# Minibinder variants against ribosomal RNA large subunit methyltransferase H

The target was ribosomal RNA large subunit methyltransferase H from Saprospiraceae, or possibly one domain of it.

Target sequence: MKVHLWAMGASSDEWISEGEKLYVRRIERYMPFEYKCIQPGKSSSDKLKVLSAEASWLQQQFETTPSKIILLDEKGPQLTSEQFSKRLEKWRQGSHKRLVFLIGSAYGYEERVYKMADETLGLSLMTLPHQICRLVFLEQMYRACTILRGESYHHE

Starting binder: FDLELLRALASAAGGELFDLIIVFILTSKTAEEAIDPEDAEEFKKFAEKILKYLKEKLEEEKKKKQ

The two are predicted to dock like this:
């Protein structure tokens, strides 16, 4: 099962993007993994148009390919790194073709996206800027990989 | 880790400087905890680049106040 992080919005600023690549290259040592930023249609300052385009794009993707969908949302359950690693293992043992983590733009999500999601996940106790959320999730994914392999990067 | 420097930067910072501080903390921790020396060195070099950029932004803010 391939694991995806789909971040809604434009690519991160270059200096953040460089850090993202470091973590992505490490995660790829442990599992098939894709990270990409999704910006459907044209740029717009109209929040509702942006959110609608994102939801429509996602709906089309999930109608064509069976996916386990985990929505990153500040109100979702907060897991320790060990809990997240165990949950990740369970999700990857499922029968779906892919496991997809969604992370929203600064505008959040349209209601359709919440209805598509199988589960939600909280990333941090504090609200983080959207580019920082992407990087923090990538670090947490890498940490989960090391825990599942019994490596000592993570210290309990 | 220099908490006094971090606190000073956060107190002076707008949004981008706060983001840089968070990225610096995260990647420095990854570098400290990495077992593979090549991984540690790569994350350390990245964290040092972030710190250099922070210093440059602070100098730019000083020039704007003149």
């Amino acid at each position: 099962m391939k694991v995806h992080l789909w971040a809604m919005g434009a690519s991160s600023d270059e200096w953040i993007s460089e850090g993202e690549k470091l973590y992505v290259r490490r995660i790829e040592r442990y599992m098939p993994f894709e990270y990409k930023c999704i910006q459907p249609g044209k740029s717009s300052s109209d929040k509702l148009k942006v959110l609608s385009a994102e939801a429509s794009w996602l709906q089309q993707q999930f109608e064509t390919t069976p996916s386990k969908i985990i929505l990153l949302d500040e109100k979702g359950p907060q897991l320790t790194s060990e809990q997240f690693s165990k949950r990740l293992e369970k999700w990857r043992q499922g029968s779906h073709k892919r496991l997809v983590f969604l992370i929203g733009s600064a505008y959040g999500y349209e209601e359709r996206v919440y209805k598509m999601a199988d589960e939600t996940l909280g990333l941090s106790l504090m609200t983080l800027p959207h580019q920082i959320c992407r990087l923090v999730f990538l670090e947490q994914m890498y940490r989960a990989c090391t825990i599942l392999r019994g490596e000592s990067y993570h210290h309990e | 880790f220099d908490l006094e420097l971090l606190r000073a930067l956060a107190s002076a910072a707008g949004g981008e400087l706060f983001d840089l501080i968070i990225v610096f903390i995260l990647t420095s921790k990854t570098a400290e905890e990495a077992i593979d020396p090549e991984d540690a060195e790569e994350f350390k070099k990245f964290a040092e680049k972030i710190l250099k950029y922070l210093k440059e932004k602070l100098e730019e803010e000083k020039k704007k106040k003149q």

All structures and binding outcomes here were computed, not measured.

## T30V and E38D

Introducing T30V and E38D into the starting binder sharply decreased its predicted affinity, and no reliable complex emerged. Binder T30, in helix 2, had nestled against target Y23 and Y153 and hydrogen-bonded to both, whereas E38 in helix 3 only grazed target R26. Valine matches threonine in shape but lacks the hydroxyl, making the loss of those bonds the likelier cause. The starting binder remained the working design.

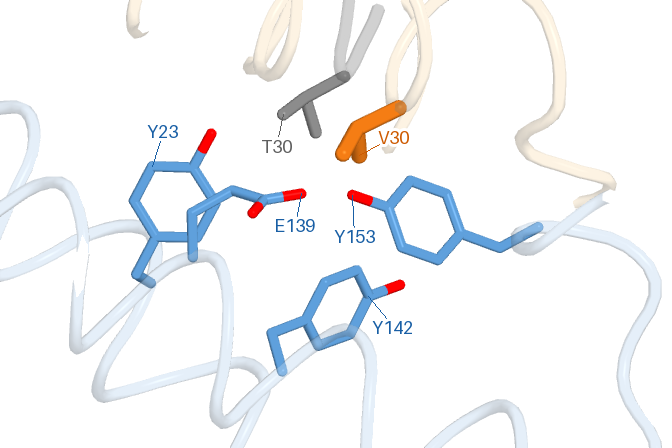
T30V near target Y23, E139, Y142 and Y153, with the old side chain gray, the new one orange and target residues blue. In every panel, a dashed line is a polar contact in that particular model; the text goes by what most predictions agree on, which may be fewer bonds.

## F46V, I50W and Y53S

With F46V, I50W and Y53S, predicted binding fell steeply and the model could not place the binder with confidence. All three helix 3 residues had touched target W15, and F46 also covered E18, G19 and L22. Replacing two rings with small side chains while inserting a bulky one between them probably spoiled the fit.

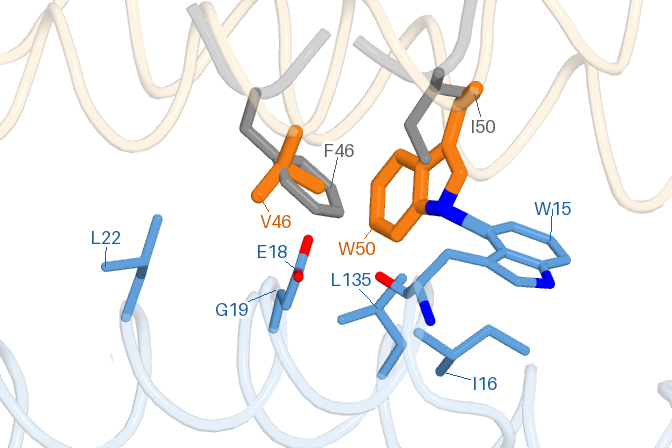
F46V and I50W near target W15, E18, G19 and L22.

## D36E and K49F

Relative to the working design, D36E and K49F weakened the predicted association. Binder loop residue D36 had brushed target R29, and glutamate found no lasting partner. At binder position 49, phenylalanine gave up a salt bridge to target E18 for a glancing contact with W15, apparently a poor exchange. Binder F46 also lost touch with target W15, and binder D19 with target P129.

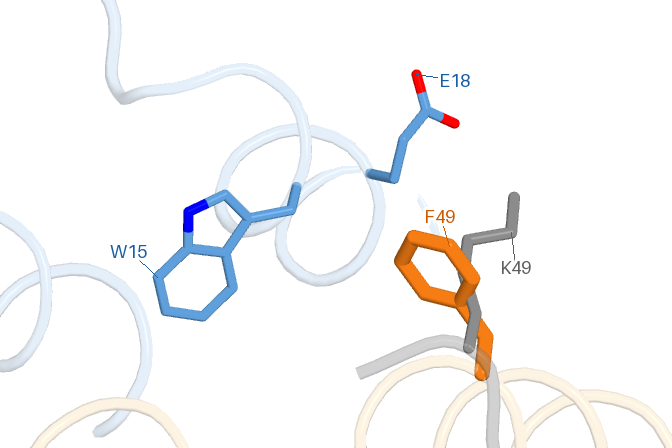
K49F beside target W15 and E18.

## L26Q and I35G

Following L26Q and I35G, the binder was expected to bind far less tightly, and its placement became uncertain. Binder L26 had rested against L135, V136 and E139 of a target helix, and I35, in a loop, against target S152. Glutamine brought a polar amide to a largely hydrophobic patch, while glycine removed a side chain and may have loosened the loop. Either could have been responsible.

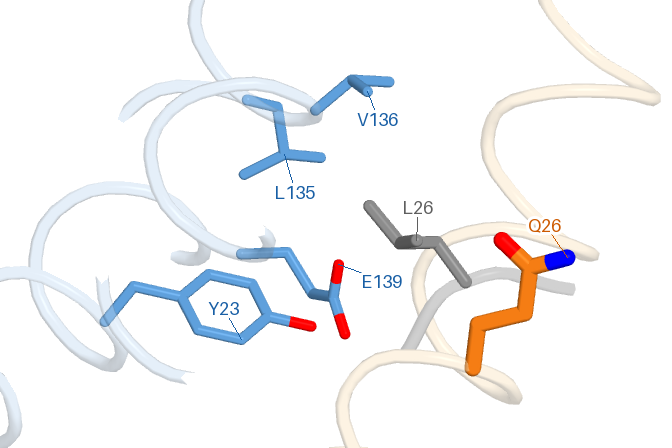
L26Q, laid onto the earlier design's pose, near target Y23, L135, V136 and E139.

## L20Y, F43T and K49Y

Predicted binding under L20Y, F43T and K49Y was severely impaired, with no dependable binding mode. Binder L20 had touched target W15, F43 had lain across target L22, Y23 and R26, and K49 had paired with target E18. Threonine is too small to replace a phenyl ring, and tyrosine cannot supply lysine's charge, so both helix 3 mutations were plausible causes.

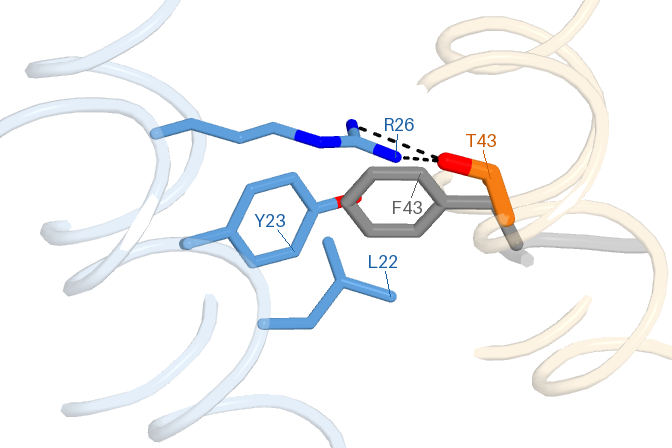
F43T beside target L22, Y23 and R26.

## I22F, F46L and Y53V

Introducing I22F, F46L and Y53V decreased the predicted affinity. Binder F22 kept isoleucine's contact with target I132 and added V136, but binder L26 lost V136, as though displaced. Binder L46 still met target W15, E18 and L22 but no longer G19, and V53 retained target W15. The salt bridge from binder K49 to target E18 also disappeared. The contacts gained evidently did not offset those lost.

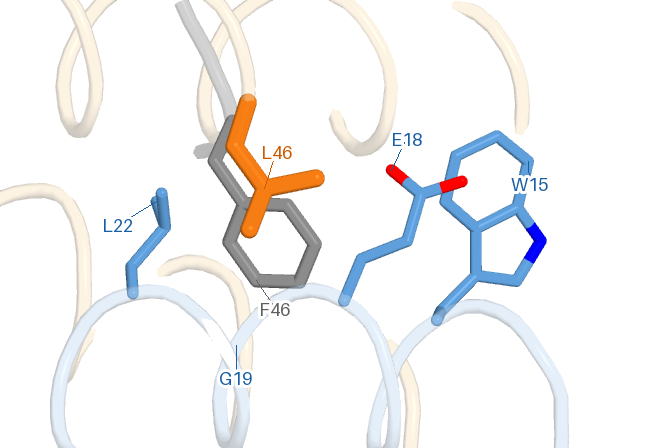
F46L near target W15, E18, G19 and L22.

## D19S and E42Y

With D19S and E42Y, predicted binding dropped sharply and no trustworthy complex was found. Binder D19, in helix 2, had leaned on target P129 and I132, and E42, in helix 3, had formed a salt bridge with target R26. Serine offers little surface to nonpolar neighbors and tyrosine cancels the ion pair, so both sites may have suffered.

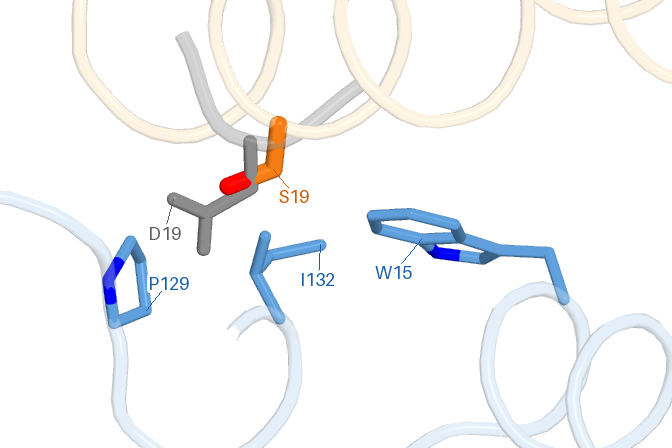
D19S near target W15, P129 and I132.

## V23R, E38Q and E42D

Relative to the working design, V23R, E38Q and E42D greatly weakened the predicted association, leaving the binder's position unresolved. Binder V23 had sat against target L135, where a long, charged arginine would be hard to accommodate. The other mutations neutralized one binder carboxylate near target R26 and shortened another, which may have compounded the damage.

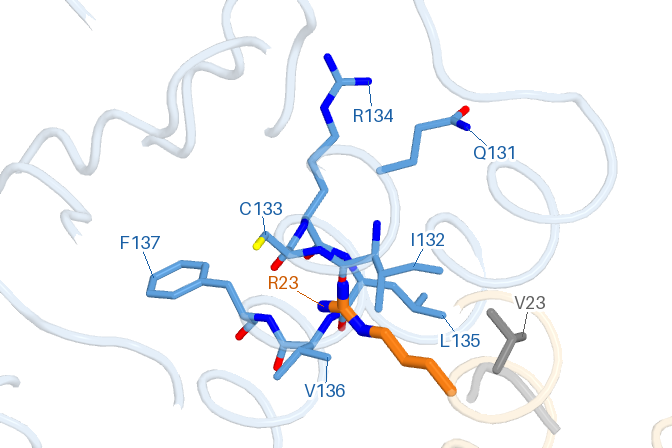
V23R, laid onto the earlier design's pose, near target I132, R134, L135 and V136.

## L26K and E42R

Following L26K and E42R, the binder was predicted to bind much less tightly and had no well-defined placement. Lysine put a charge against target L135 and V136, and nearby target E139 apparently offered no rescue. Arginine at binder position 42 presumably turned an attraction to target R26 into a repulsion.

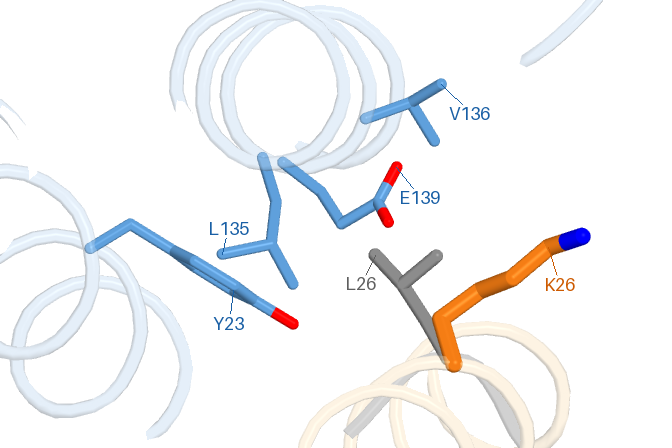
L26K, laid onto the earlier design's pose, near target Y23, L135, V136 and E139.

## D19L and E33W

Predicted binding under D19L and E33W was heavily impaired, and no credible complex formed. Leucine seemed chemically suited to target P129 and I132, which directed suspicion toward the other mutation without settling the matter. Binder E33 had formed a salt bridge with target R143 while lying against Y153 and H155. Tryptophan removed that charge and may have crowded the site.

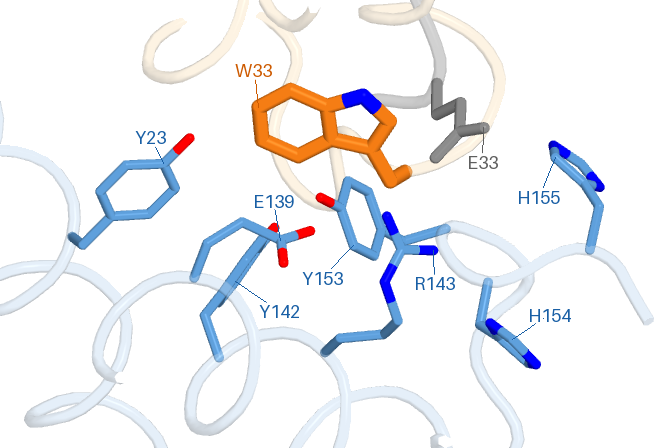
E33W, laid onto the earlier design's pose, near target R143, Y153 and H155.

## G15Q and L20Y

Introducing G15Q and L20Y increased the predicted affinity, and this variant became the working design. Binder Q15 lightly touched target P129, where glycine had made no regular contact, although binder D19 lost its own contact with that proline. Binder Y20 met target W15 as leucine had. A broader aromatic face may have helped, as may glutamine's greater helix propensity. The result also suggested that L20Y had not driven the earlier loss alongside F43T and K49Y.

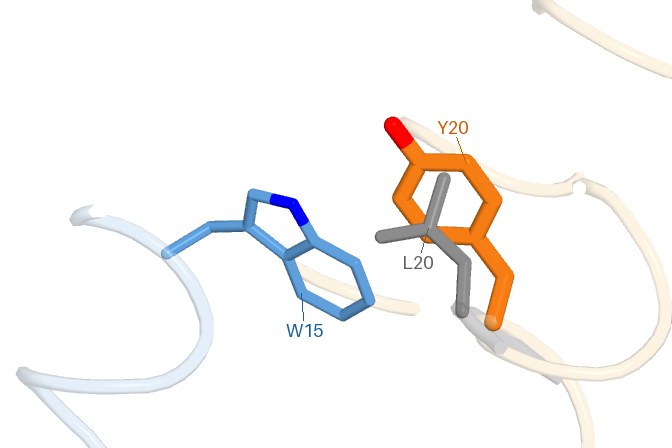
L20Y beside target W15.

## R7M and D39Y

With R7M and D39Y, predicted binding went down. In helix 1, binder M7 kept arginine's contact with target M126 and added S124 and L128, while binder E4 gained hydrogen bonds to target S124 and the L125 backbone. In helix 3, binder Y39 still touched target R26 but forfeited aspartate's salt bridges to R26 and R29. Charge pairing there seemed to matter more than the extra helix 1 contacts.

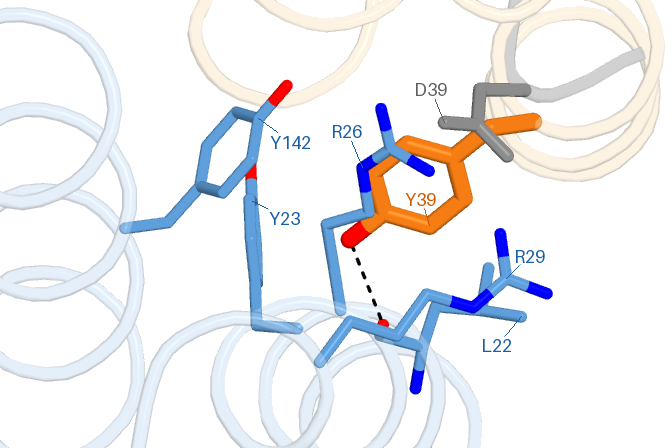
D39Y near target L22, Y23, R26 and R29.

## L3M, Q15M and F46V

Relative to the working design, L3M, Q15M and F46V weakened the predicted association so much that no reliable complex remained. Binder L3 had touched target M126, and Q15 had skimmed target P129, both reasonable neighbors for methionine. F46V had now featured in two large losses, suggesting that valine was too short to cover target W15, E18, G19 and L22.

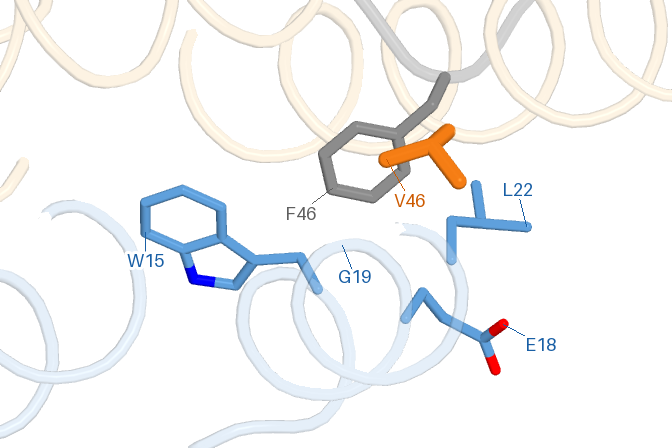
F46V near target W15, E18, G19 and L22.

## V23S and E33D

Following V23S and E33D, the binder was expected to bind far less tightly, with no convincing placement. In the working design, binder V23 touched both target W15 and L135, and serine stripped away that hydrophobic surface. Aspartate kept the charge of binder E33 but shortened its reach toward target R143. This variant alone could not separate the two effects.

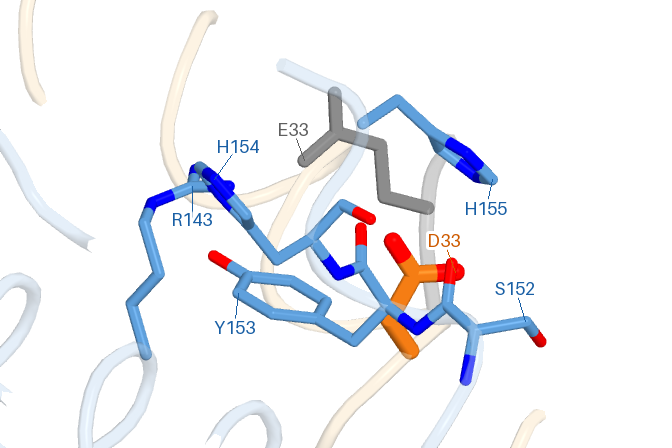
E33D, laid onto the earlier design's pose, near target R143, Y153 and H155.

## D19M, K29R and F46Y

Predicted binding under D19M, K29R and F46Y was improved, and all three were carried forward. Binder M19 reached target W15, P129 and I132, where aspartate had retained only I132. Binder K29 had stood near the like-charged target R143, while its arginine replacement made no persistent contact. Binder Y46 kept a ring against target E18, G19 and L22 and hydrogen-bonded to the W15 backbone. Better nonpolar coverage, reduced repulsion and the new bond could each have contributed.

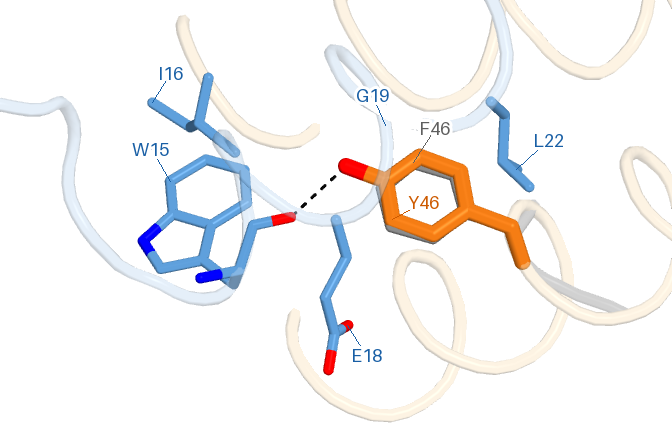
F46Y near target W15, E18, G19 and L22.

## I22Y and E42Y

Introducing I22Y and E42Y decreased the predicted affinity. Binder Y22 extended beyond target I132 to L125, L128 and V136, while binder Y42 exchanged the salt bridge to target R26 for simple contact. The lost ion pair was a plausible cause, although neither variant with a ring at binder position 22 had fared well. Since this complex stayed intact, E42Y probably did not fully explain the earlier, larger loss with D19S.

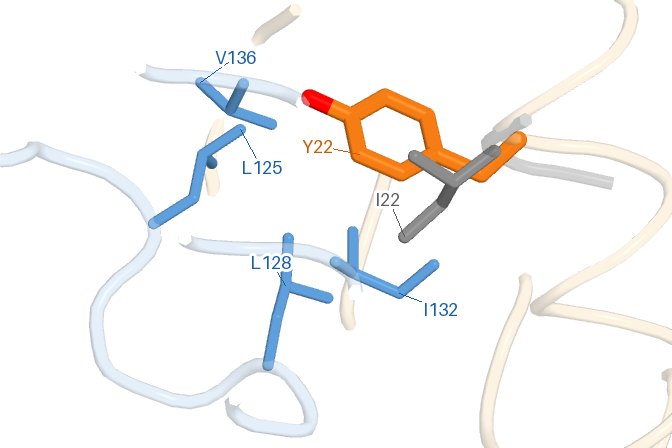
I22Y near target L125, L128, I132 and V136.

## F1Q and E33D

With F1Q and E33D, predicted binding rose, and the variant became the working design. Neither residue at binder position 1 engaged the target consistently. Binder D33 gave up the salt bridge to target R143, stayed against Y153, and gained contact and a hydrogen bond with H155. The shorter acid may have suited the histidine, though an indirect effect of F1Q remained possible. V23S now looked the likelier cause of the earlier loss involving E33D.

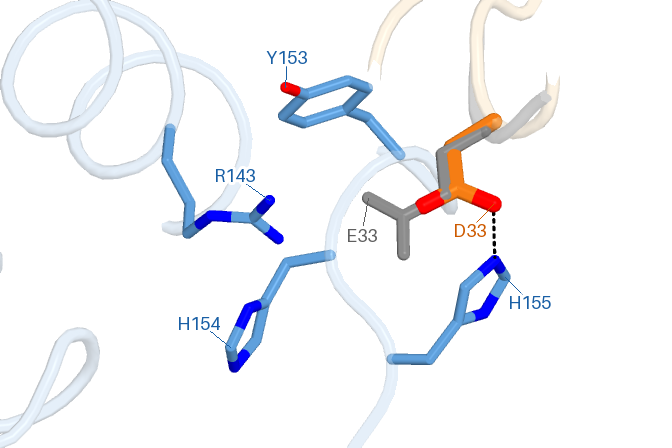
E33D near target R143, Y153 and H155.

## E61W, K63A and K65N

Relative to the working design, E61W, K63A and K65N left the predicted association essentially unaltered and were not kept. These positions lay at the far end of binder helix 3 and had no sustained target contact before or after, which probably explained their tolerance.

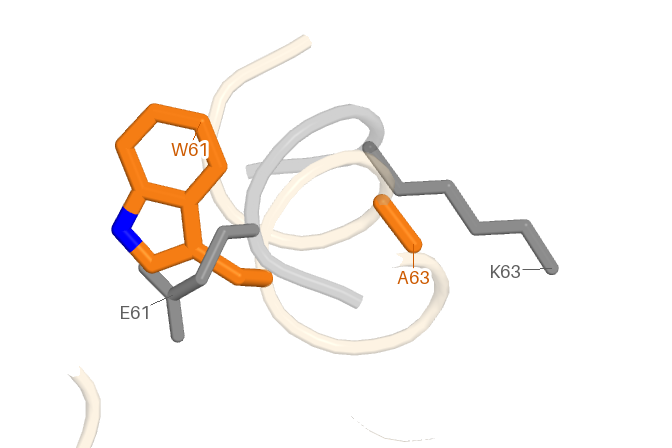
E61W and K63A, with no target residue close enough to be drawn.

## Y20F and F43I

Following Y20F and F43I, the binder was predicted to bind much less tightly. Binder F20 still met target W15, but I43 only grazed target Y23 and Y142, abandoning L22 and R26. Binder T30 and D33 both lost target Y153, although T30 gained Y142 and D33 paired with R143. As with F43T, removing the ring seemed the main liability, here apparently unsettling the neighboring site too.

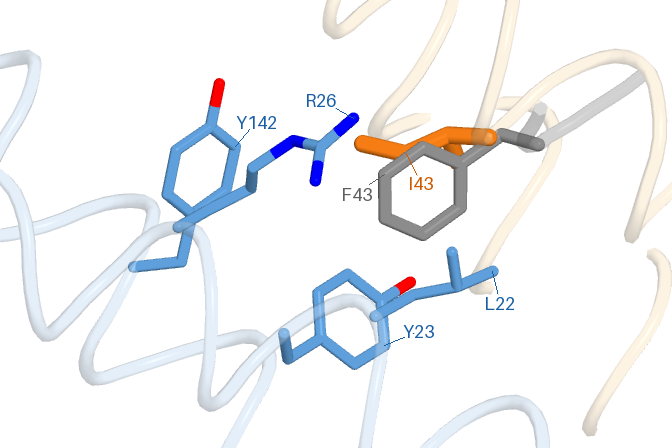
F43I near target L22, Y23, R26 and Y142.

## The resulting design

The best design was the variant completed by F1Q and E33D, which also carried G15Q, D19M, L20Y, K29R and F46Y. Its interface was modelled with confidence, and its predicted binding far exceeded that of the starting binder.

Final binder: QDLELLRALASAAGQELFMYIIVFILTSRTAEDAIDPEDAEEFKKYAEKILKYLKEKLEEEKKKKQ

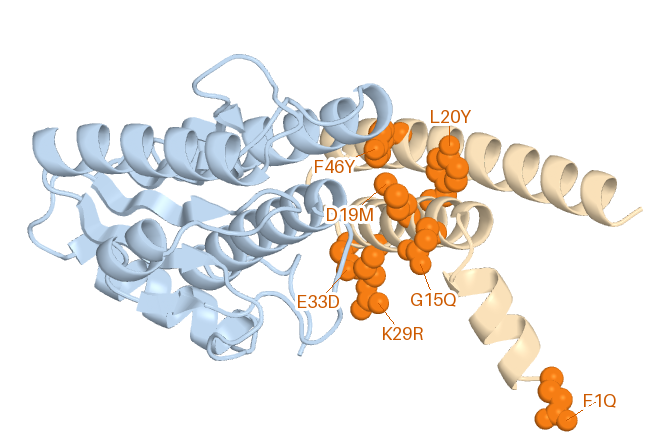
The whole final complex, with the target pale blue, the binder pale orange and side chains that differ from the start as orange spheres.

## What the target favored

Because mutations always came in groups, the preferences at individual positions were inferred. In binder helix 2, the predictions favored methionine at 19 against target W15, P129 and I132, tyrosine at 20 beside W15, and compact hydrophobic residues at 23 and 26 over L135 and V136. They also favored a threonine hydroxyl at binder position 30 for target Y23 and Y153, and a short acid at 33 for target H155.

In helix 3, they favored aromatic rings at binder positions 43 and 46 along the target helix running from W15 to R26, with tyrosine at 46 adding a backbone hydrogen bond. Complementary charges completed this face: binder D39 and E42 for target R26, D39 also for target R29, and binder K49 for target E18.

The changes to avoid, by these predictions, were polar or charged residues at binder positions 23 and 26, smaller nonaromatic side chains at 43 and 46, and loss of the hydroxyl at 30 or the charges at 39, 42 and 49. Extra contacts from binder positions 7 and 22 did not rescue variants that had given up a salt bridge.